# Reading an antibody interface with an Asgard Roadblock/LAMTOR2 protein

The target, a Roadblock/LAMTOR2 domain-containing protein from the Asgard group: MSAKIDKIASILKELEKNCEVNNSALVSLKGQMMASALHNDVDEKGLAAMTAALTSVGNRVASTLQSGSTGSIVITGTDKLIIVHQLAQAVLIALAPADAKIGLIDFEINAALDKIKMVLG

The starting antibody Fv: VH: QVQLVQSGAEVKKPGASVKVSCKASGYTFTGYDMHWVRQAPGQGLEWVGWIDPEDGSTFYAQKFRGRVTMTRDTSISTAYMELSRLRSDDTAVYYCAREFVGDGYVFDVLDPWGRGTLVTVSS VL: QAVLTQPPSVSGAPGQRVTISCTGSSSNIGGGYFVHWYQQLPGTAPKLLIYENDDRPSGVPDRFSGSKSGTSASLAITGLQAEDEADYYCQSSDSSDRTLVFGGGTQLTVL

In silico complex, binder last:
């Protein structure tokens, strides 16, 4: 596994310390798990594939509506928040409790993405 | 064009050490991991480990930990692999191979490869 | 160190189609990790042939193609030519020990 993957995994673990995100991963646009801070029995292969597919649909919707490319997608579930945020050719997915403070999460996700961008170049 | 030029063949006795070099050109040496892969005569490919040339950090396959040391000299864009306490079953061609650069973020893919350095260990 | 399983040899006549299988486990291919393929011509270093399951680097003809499903991957070569006679290796990443893992290699003979 690449040195960059290890650095990104550390950034994702720090995200958990800074806000109510309790699971996160970085996924390629082709659906491979790039780096993981997922816990418990999360199906990482399935999550990676679905995250890539969701982002592809979001990009298509944004293009069709002349809105550019996907910045973020929020799924407000009854039990959890799911935040998907595209960074160039990669996608961050994060999970938080449904009642989490979305403003703090958004701030910390963008801080994490800035660090990830520095690692990726 | 990207080139990886490796040092010449080595003949060693059991218990000795060998240090193979890999000089890179045609790209920013510190921007991409360098991997080492070996191939015993008539056998398949076996991954040894990688070095990040920017900070010198390394990761080795468990089989080689304690015997392999990977280093680099950024002033001459050269990576090194040293293998100690050589045995006859360390006889192999040792390749350096760079992290591949493709569209998007591609990891754990090797391109290009050096031509290899034959290390022969015999008594 | 984990190893991907490939048939030791395959053969085909010029113009035919051959496939080379590559089988892994849940810690590598089955865990969602990509499969890459290398061609090694006699007496030469390996060369990247397919990356990320099905992508071709520049200069690789489209008669080489790759696919992945479940714990297995396949390299297909159509329009087989004498120059395709080589050893072929699959490669993936393995999460259990954070390594790169290769298949044992497949010797392709063109009859």
């Amino acid at each position: 596994m690449s040195a960059k993957i290890d650095k990104i995994a550390s950034i994702l673990k720090e995200l958990e310390k800074n806000c109510e995100v309790n699971n996160s991963a970085l996924v390629s646009l082709k659906g491979q798990m790039m780096a993981s801070a997922l816990h418990n029995d999360v199906d990482e292969k399935g999550l990676a594939a679905m995250t890539a597919a969701l982002t592809s649909v979001g990009n298509r919707v944004a293009s069709t509506l002349q809105s550019g490319s996907t910045g973020s997608i929020v799924i407000t579930g009854t039990d959890k928040l799911i935040i998907v945020h595209q960074l160039a050719q990669a996608v961050l997915i994060a999970l938080a409790p449904a009642d989490a403070k979305i403003g703090l999460i958004d701030f910390e996700i963008n801080a994490a993405l800035d660090k990830i961008k520095m690692v990726l170049g | 064009q990207v080139q990886l030029v490796q040092s010449g063949a080595e003949v060693k006795k059991p218990g000795a050490s060998v240090k193979v070099s890999c000089k890179a050109s045609g790209y920013t040496f510190t921007g991409y991991d360098m991997h080492w892969v070996r191939q015993a005569p008539g056998q398949g490919l076996e991954w040894v480990g990688w070095i990040d040339p920017e900070d010198g950090s390394t990761f080795y396959a468990q089989k080689f930990r304690g015997r392999v040391t990977m280093t680099r000299d950024t002033s001459i864009s050269t990576a090194y692999m040293e293998l100690s306490r050589l045995r006859s079953d360390d006889t192999a061609v040792y390749y350096c191979a760079r992290e591949f650069v493709g569209d998007g973020y591609v990891f754990d893919v090797l391109d290009p490869w050096g031509r290899g350095t034959l290390v022969t260990v015999s008594s | 160190q984990a190893v991907l399983t490939q048939p030791p040899s395959v053969s085909g006549a010029p113009g035919q189609r051959v496939t080379i299988s590559c089988t892994g486990s849940s810690s590598n291919i089955g865990g969602g990790y990509f499969v890459h393929w290398y061609q090694q011509l006699p007496g030469t270093a390996p060369k990247l042939l397919i990356y990320e399951n099905d992508d071709r680097p520049s200069g690789v003809p489209d008669r080489f193609s790759g696919s992945k499903s479940g714990t297995s991957a396949s390299l297909a070569i159509t329009g087989l030519q004498a120059e395709d006679e080589a050893d072929y290796y699959c490669q993936s990443s393995d999460s259990s020990d954070r390594t790169l893992v290769f298949g044992g290699g497949t010797q392709l003979t063109v009859l």

The site centres on the target's N-terminus, M1 through K7, together with K30, Q32 and a largely nonpolar patch around M34, A90 and L120. Antibody residues are marked heavy-chain or light-chain and numbered sequentially along each chain.

Every structure and every effect on binding here comes from computation, not experiment. Each step mutates the incumbent, the best design so far.

## Step 1

Q: What happens to affinity with D to S at heavy-chain position 108?

A: Predicted affinity falls. In CDR-H3, heavy-chain D108 rests against target M1 and hydrogen-bonds to the backbone of S2. The variant cannot be placed reliably, but the shorter, uncharged serine may be a poorer partner for that backbone.

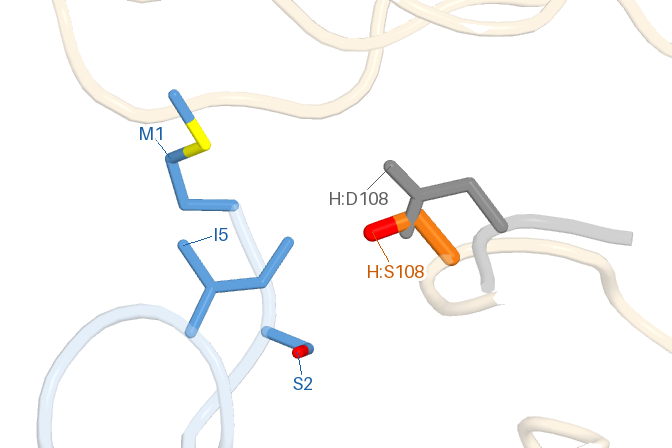
Heavy-chain D to S at 108 near target M1, S2 and I5, with the old side chain gray, the new orange and the target's residues blue. In every panel, a dashed line is a polar contact in that particular model; the text counts only contacts that most of the models share.

## Step 2

Q: Is binding gained or reduced with G to R at heavy-chain position 31 and D to R at 52?

A: Sharply reduced, by prediction. Heavy-chain G31 only grazes target K4, while heavy-chain D52 touches target A3 and forms a salt bridge with K7. No dependable arrangement emerges for the variant. Arginines near lysines suggest repulsion, though neither mutation can be blamed alone.

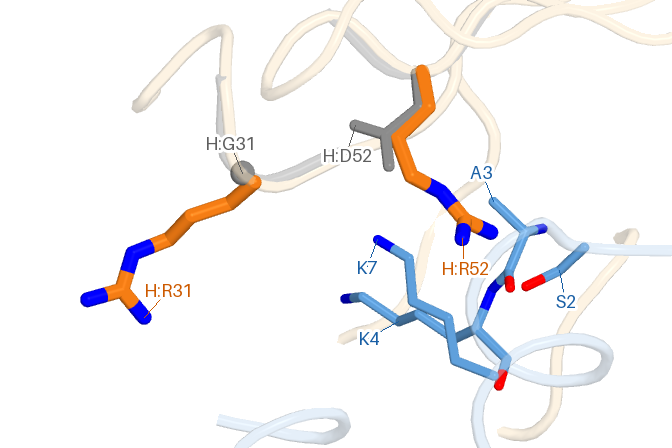
Heavy-chain G to R at 31 and D to R at 52, overlaid on the earlier pose near target K4 and K7.

## Step 3

Q: Is D to T at heavy-chain position 108, with D to R at light-chain position 94, harmful or helpful?

A: Very harmful to the modelled complex. Heavy-chain D108 holds target M1 and S2, whereas light-chain D94, in CDR-L3, hardly reaches M1. The new contacts are uncertain, and the two effects cannot be separated.

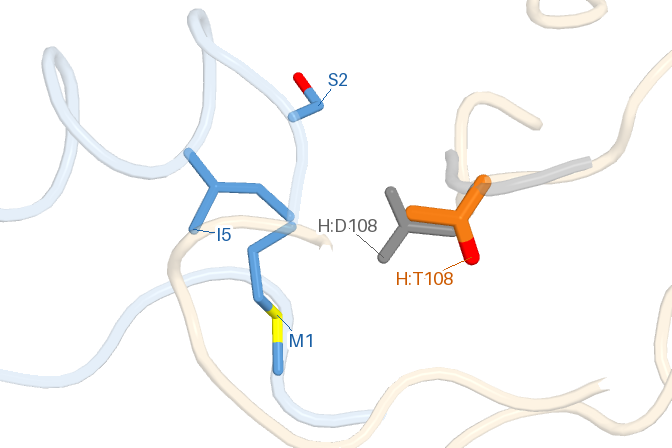
Heavy-chain D to T at 108, overlaid on the earlier pose near target M1, S2 and I5.

## Step 4

Q: Can W to L at heavy-chain position 50 out-bind the incumbent?

A: No, the predictions roughly tie, so tryptophan stays. At this CDR-H2 position, leucine still touches target S2 and A3 but gives up the packing and backbone hydrogen bond with M1. Heavy-chain D33 also loses its bond to target A3. The contacts do not explain why this costs so little.

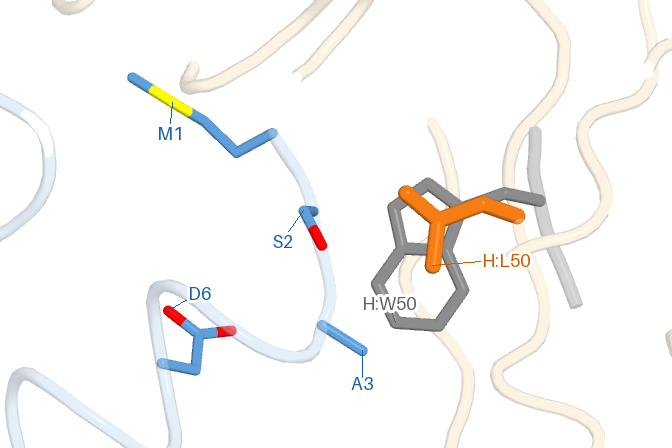
Heavy-chain W to L at 50 beside target M1, S2 and A3.

## Step 5

Q: What verdict would you give F to Q at light-chain position 34?

A: Favourable; computed binding goes up, and this becomes the incumbent. The CDR-L1 phenylalanine lies against target K30 and Q32. Glutamine lets go of K30 but keeps the packing and backbone hydrogen bond with Q32. A polar amide plausibly suits these polar neighbours better than an aromatic ring.

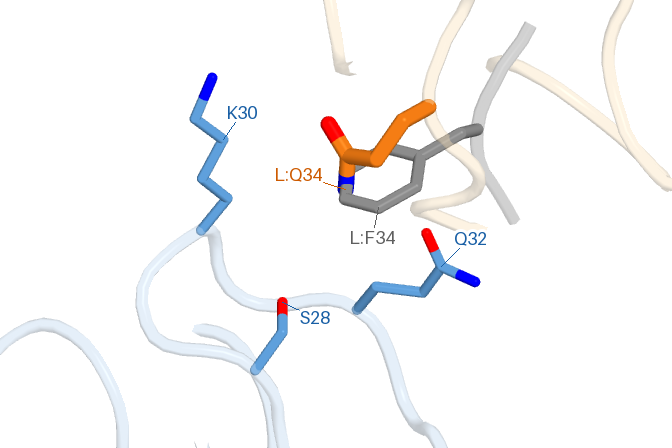
Light-chain F to Q at 34 beside target S28, K30 and Q32.

## Step 6

Q: What happens to affinity with F to Y at heavy-chain position 107?

A: It is predicted to fall. The CDR-H3 phenylalanine nestles among target S2, K4, I5, M34 and L120, while tyrosine merely brushes Q89. This partly hydrophobic pocket probably cannot accommodate the added hydroxyl.

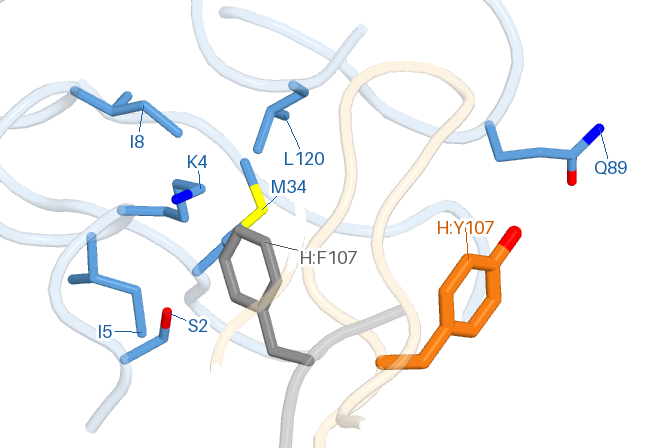
Heavy-chain F to Y at 107 with target I5, M34, Q89 and L120.

## Step 7

Q: Is binding gained or reduced with W to R at heavy-chain position 50 and G to T at light-chain position 32?

A: Gained, in the model, and both mutations carry forward. Heavy-chain R50 packs less widely than tryptophan but still touches target A3 and bonds to the M1 backbone. Light-chain G32 scarcely meets the target, whereas threonine lies against target Q32, M33 and K45 and hydrogen-bonds to the M33 backbone. Either mutation, or both, could supply the gain.

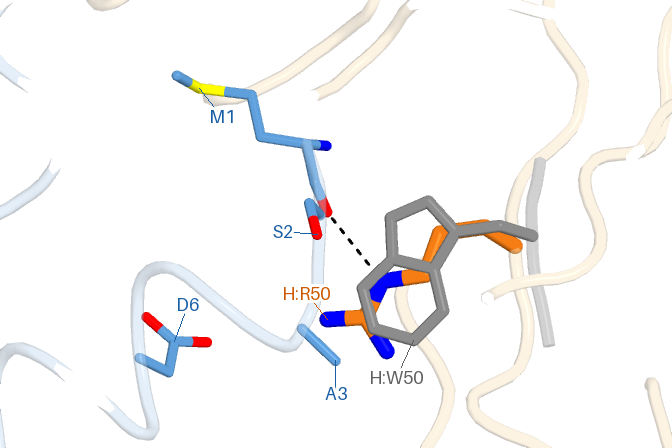
Heavy-chain W to R at 50 near target M1, A3 and D6.

## Step 8

Q: Is R back to W at heavy-chain position 50 harmful or helpful?

A: Very harmful to predicted binding. Arginine engages target M1 and A3, while the revertant finds no convincing placement. Light-chain T32 is still present, so it cannot deliver the previous gain alone. Arginine matters in this background, perhaps because the bulky tryptophan and the threonine favour incompatible seatings.

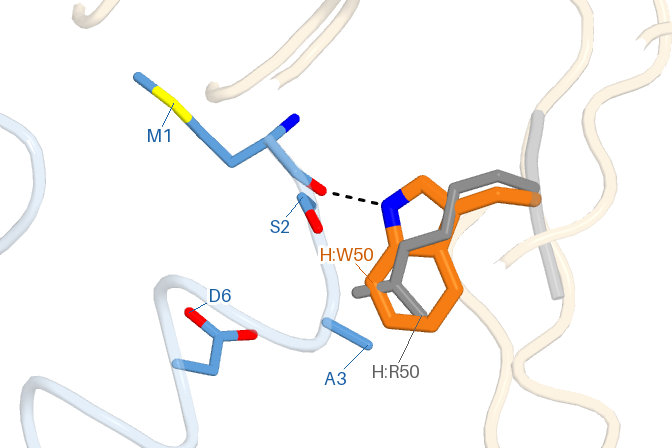
Heavy-chain R to W at 50 near target M1, A3 and D6.

## Step 9

Q: Can F to M at heavy-chain position 107, with D to I at 108, out-bind the incumbent?

A: No, it is predicted to fall far short. Methionine makes no lasting contact in place of the well-surrounded ring, and isoleucine trades target M1 and the S2 hydrogen bond for I5. Heavy-chain Y105 also loses target A88, A90 and L120. Neighbouring residues pick up target S2 and K4, suggesting that the pair shifts CDR-H3 away from the nonpolar patch.

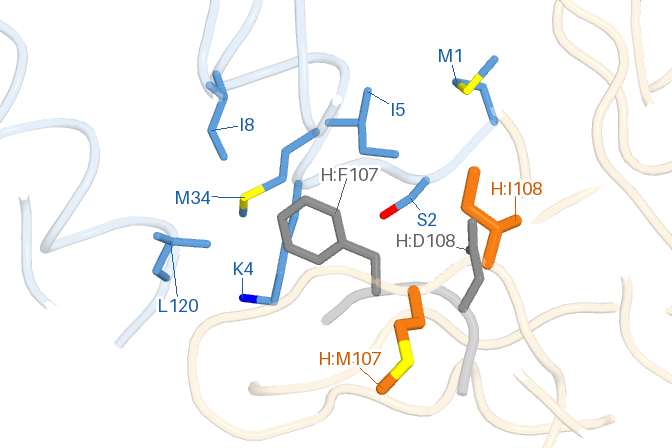
Heavy-chain F to M at 107 and D to I at 108 with target M1, S2, I5, M34 and L120.

## Step 10

Q: What verdict would you give D to I at heavy-chain position 33?

A: Unfavourable; expected binding goes down. The CDR-H1 aspartate hydrogen-bonds to the backbone of target A3. Isoleucine's side chain cannot, and only skims S2 and A3, which probably accounts for the loss.

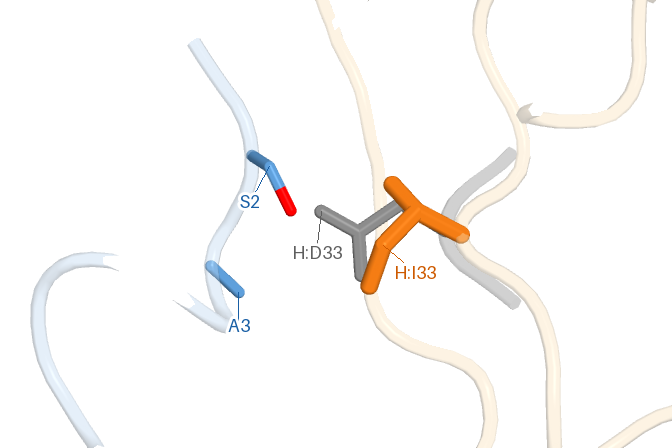
Heavy-chain D to I at 33 beside target S2 and A3.

## Step 11

Q: What happens to affinity with D to E at heavy-chain position 33?

A: Predicted affinity rises, giving a new incumbent. Glutamate keeps the bond to target A3 and adds packing and a hydrogen bond with S2. Its longer reach seems to outweigh losses elsewhere, including hydrogen bonds from heavy-chain G31 and E99 to target K4 and S2, respectively.

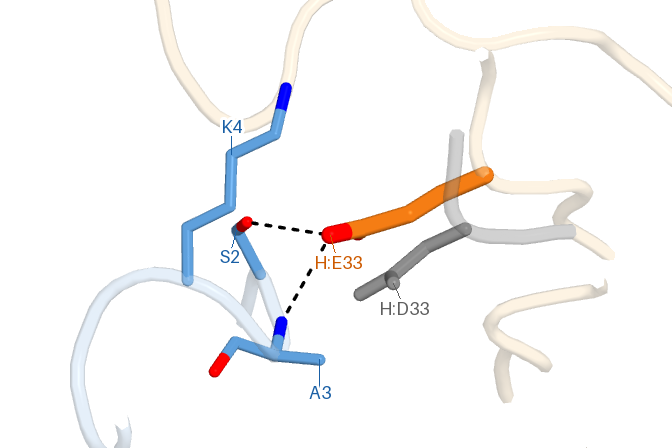
Heavy-chain D to E at 33 beside target S2, A3 and K4.

## Step 12

Q: Is binding gained or reduced with R to E at heavy-chain position 50 and D to L at 52?

A: Neither; computed binding is about unchanged, and the incumbent stays. Heavy-chain E50 bonds to the backbones of both target M1 and S2, where arginine bonds only to M1. Heavy-chain L52 exchanges the salt bridge to target K7 for contact with A3. These and other gains and losses apparently cancel.

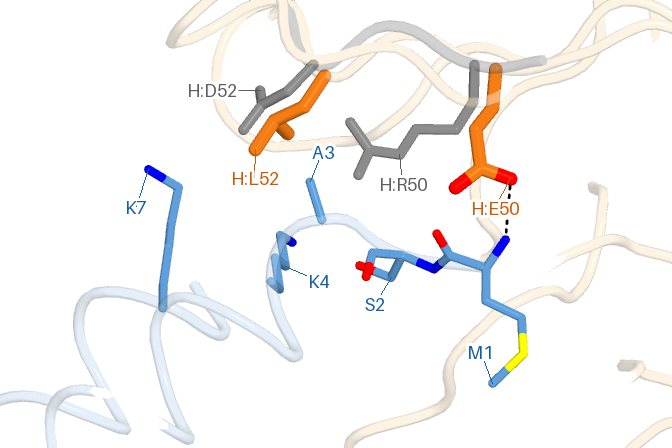
Heavy-chain R to E at 50 and D to L at 52 near target M1, S2, A3 and K7.

## Step 13

Q: Is D to E at light-chain position 94 harmful or helpful?

A: Very harmful, the calculation says. The aspartate makes only glancing contact with target M1, and the variant has no trustworthy placement, so contacts offer no explanation. Aspartate might support the shape of CDR-L3.

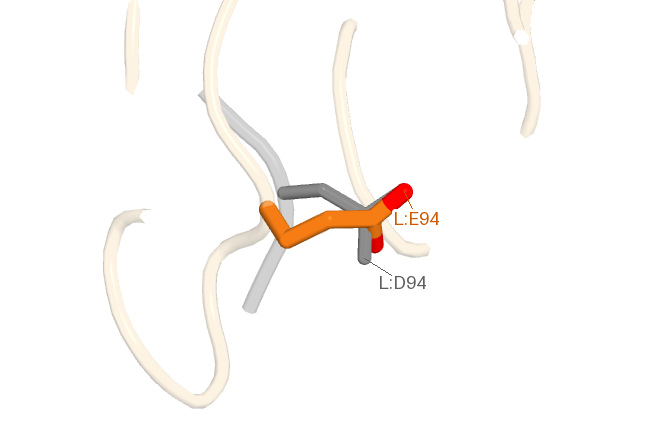
Light-chain D to E at 94, overlaid on the earlier pose, with no target residue near enough to draw.

## Step 14

Q: Can G to M at light-chain position 31 out-bind the incumbent?

A: No, its predicted binding falls short. Methionine leans on target K45, which glycine hardly reaches, and light-chain Q34 gains a backbone hydrogen bond to target Q32. However, light-chain T32 loses its packing against target Q32 and M33, so the added bulk may unseat its neighbour.

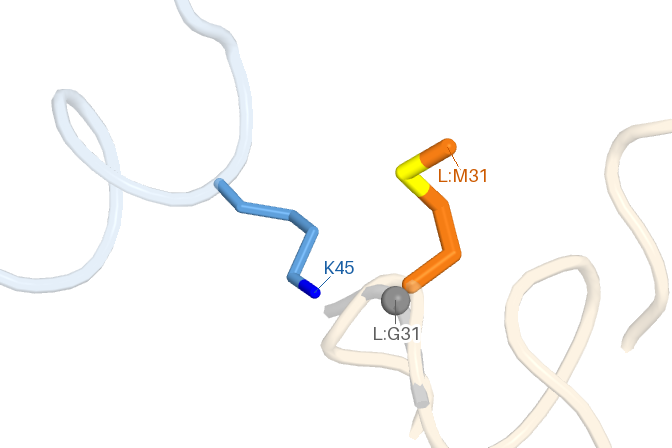
Light-chain G to M at 31 beside target K45.

## What this target wants

The best design overall comes from step 11: VH: QVQLVQSGAEVKKPGASVKVSCKASGYTFTGYEMHWVRQAPGQGLEWVGRIDPEDGSTFYAQKFRGRVTMTRDTSISTAYMELSRLRSDDTAVYYCAREFVGDGYVFDVLDPWGRGTLVTVSS VL: QAVLTQPPSVSGAPGQRVTISCTGSSSNIGGTYQVHWYQQLPGTAPKLLIYENDDRPSGVPDRFSGSKSGTSASLAITGLQAEDEADYYCQSSDSSDRTLVFGGGTQLTVL

It carries heavy-chain D to E at 33 and W to R at 50, with light-chain G to T at 32 and F to Q at 34. Its predicted binding is far better than at the start, and the modelled interface is moderately confident.

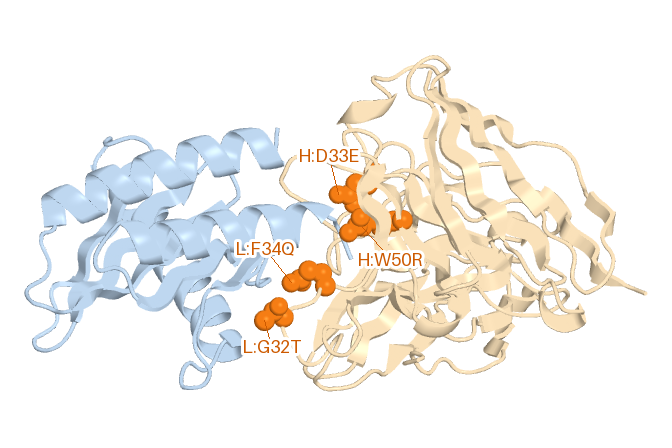
The final complex, with the target pale blue, the binder pale orange and the side chains that differ from the start as orange spheres.

The predictions favour hydrogen-bonding partners around the target's N-terminal backbone: heavy-chain E33, R50 and D108, alongside light-chain R98. Heavy-chain position 50 depends on context, since leucine ties in the starting design and glutamate ties when paired with heavy-chain L52.

Heavy-chain F107 and Y105 cover the nonpolar patch. Acids meet the target's lysines, with heavy-chain E99 at target K4, heavy-chain D52 and D55 at target K7, and light-chain D54 and D55 at target K30, though most of these pairings go untested. Near target Q32, the predictions favour polar light-chain Q34, and light-chain T32 when heavy-chain R50 accompanies it.

They disfavour tyrosine at heavy-chain 107, serine at 108, isoleucine at 33 and paired arginines at 31 and 52. They also favour leaving light-chain G31 and D94 alone, even though both hardly touch the target.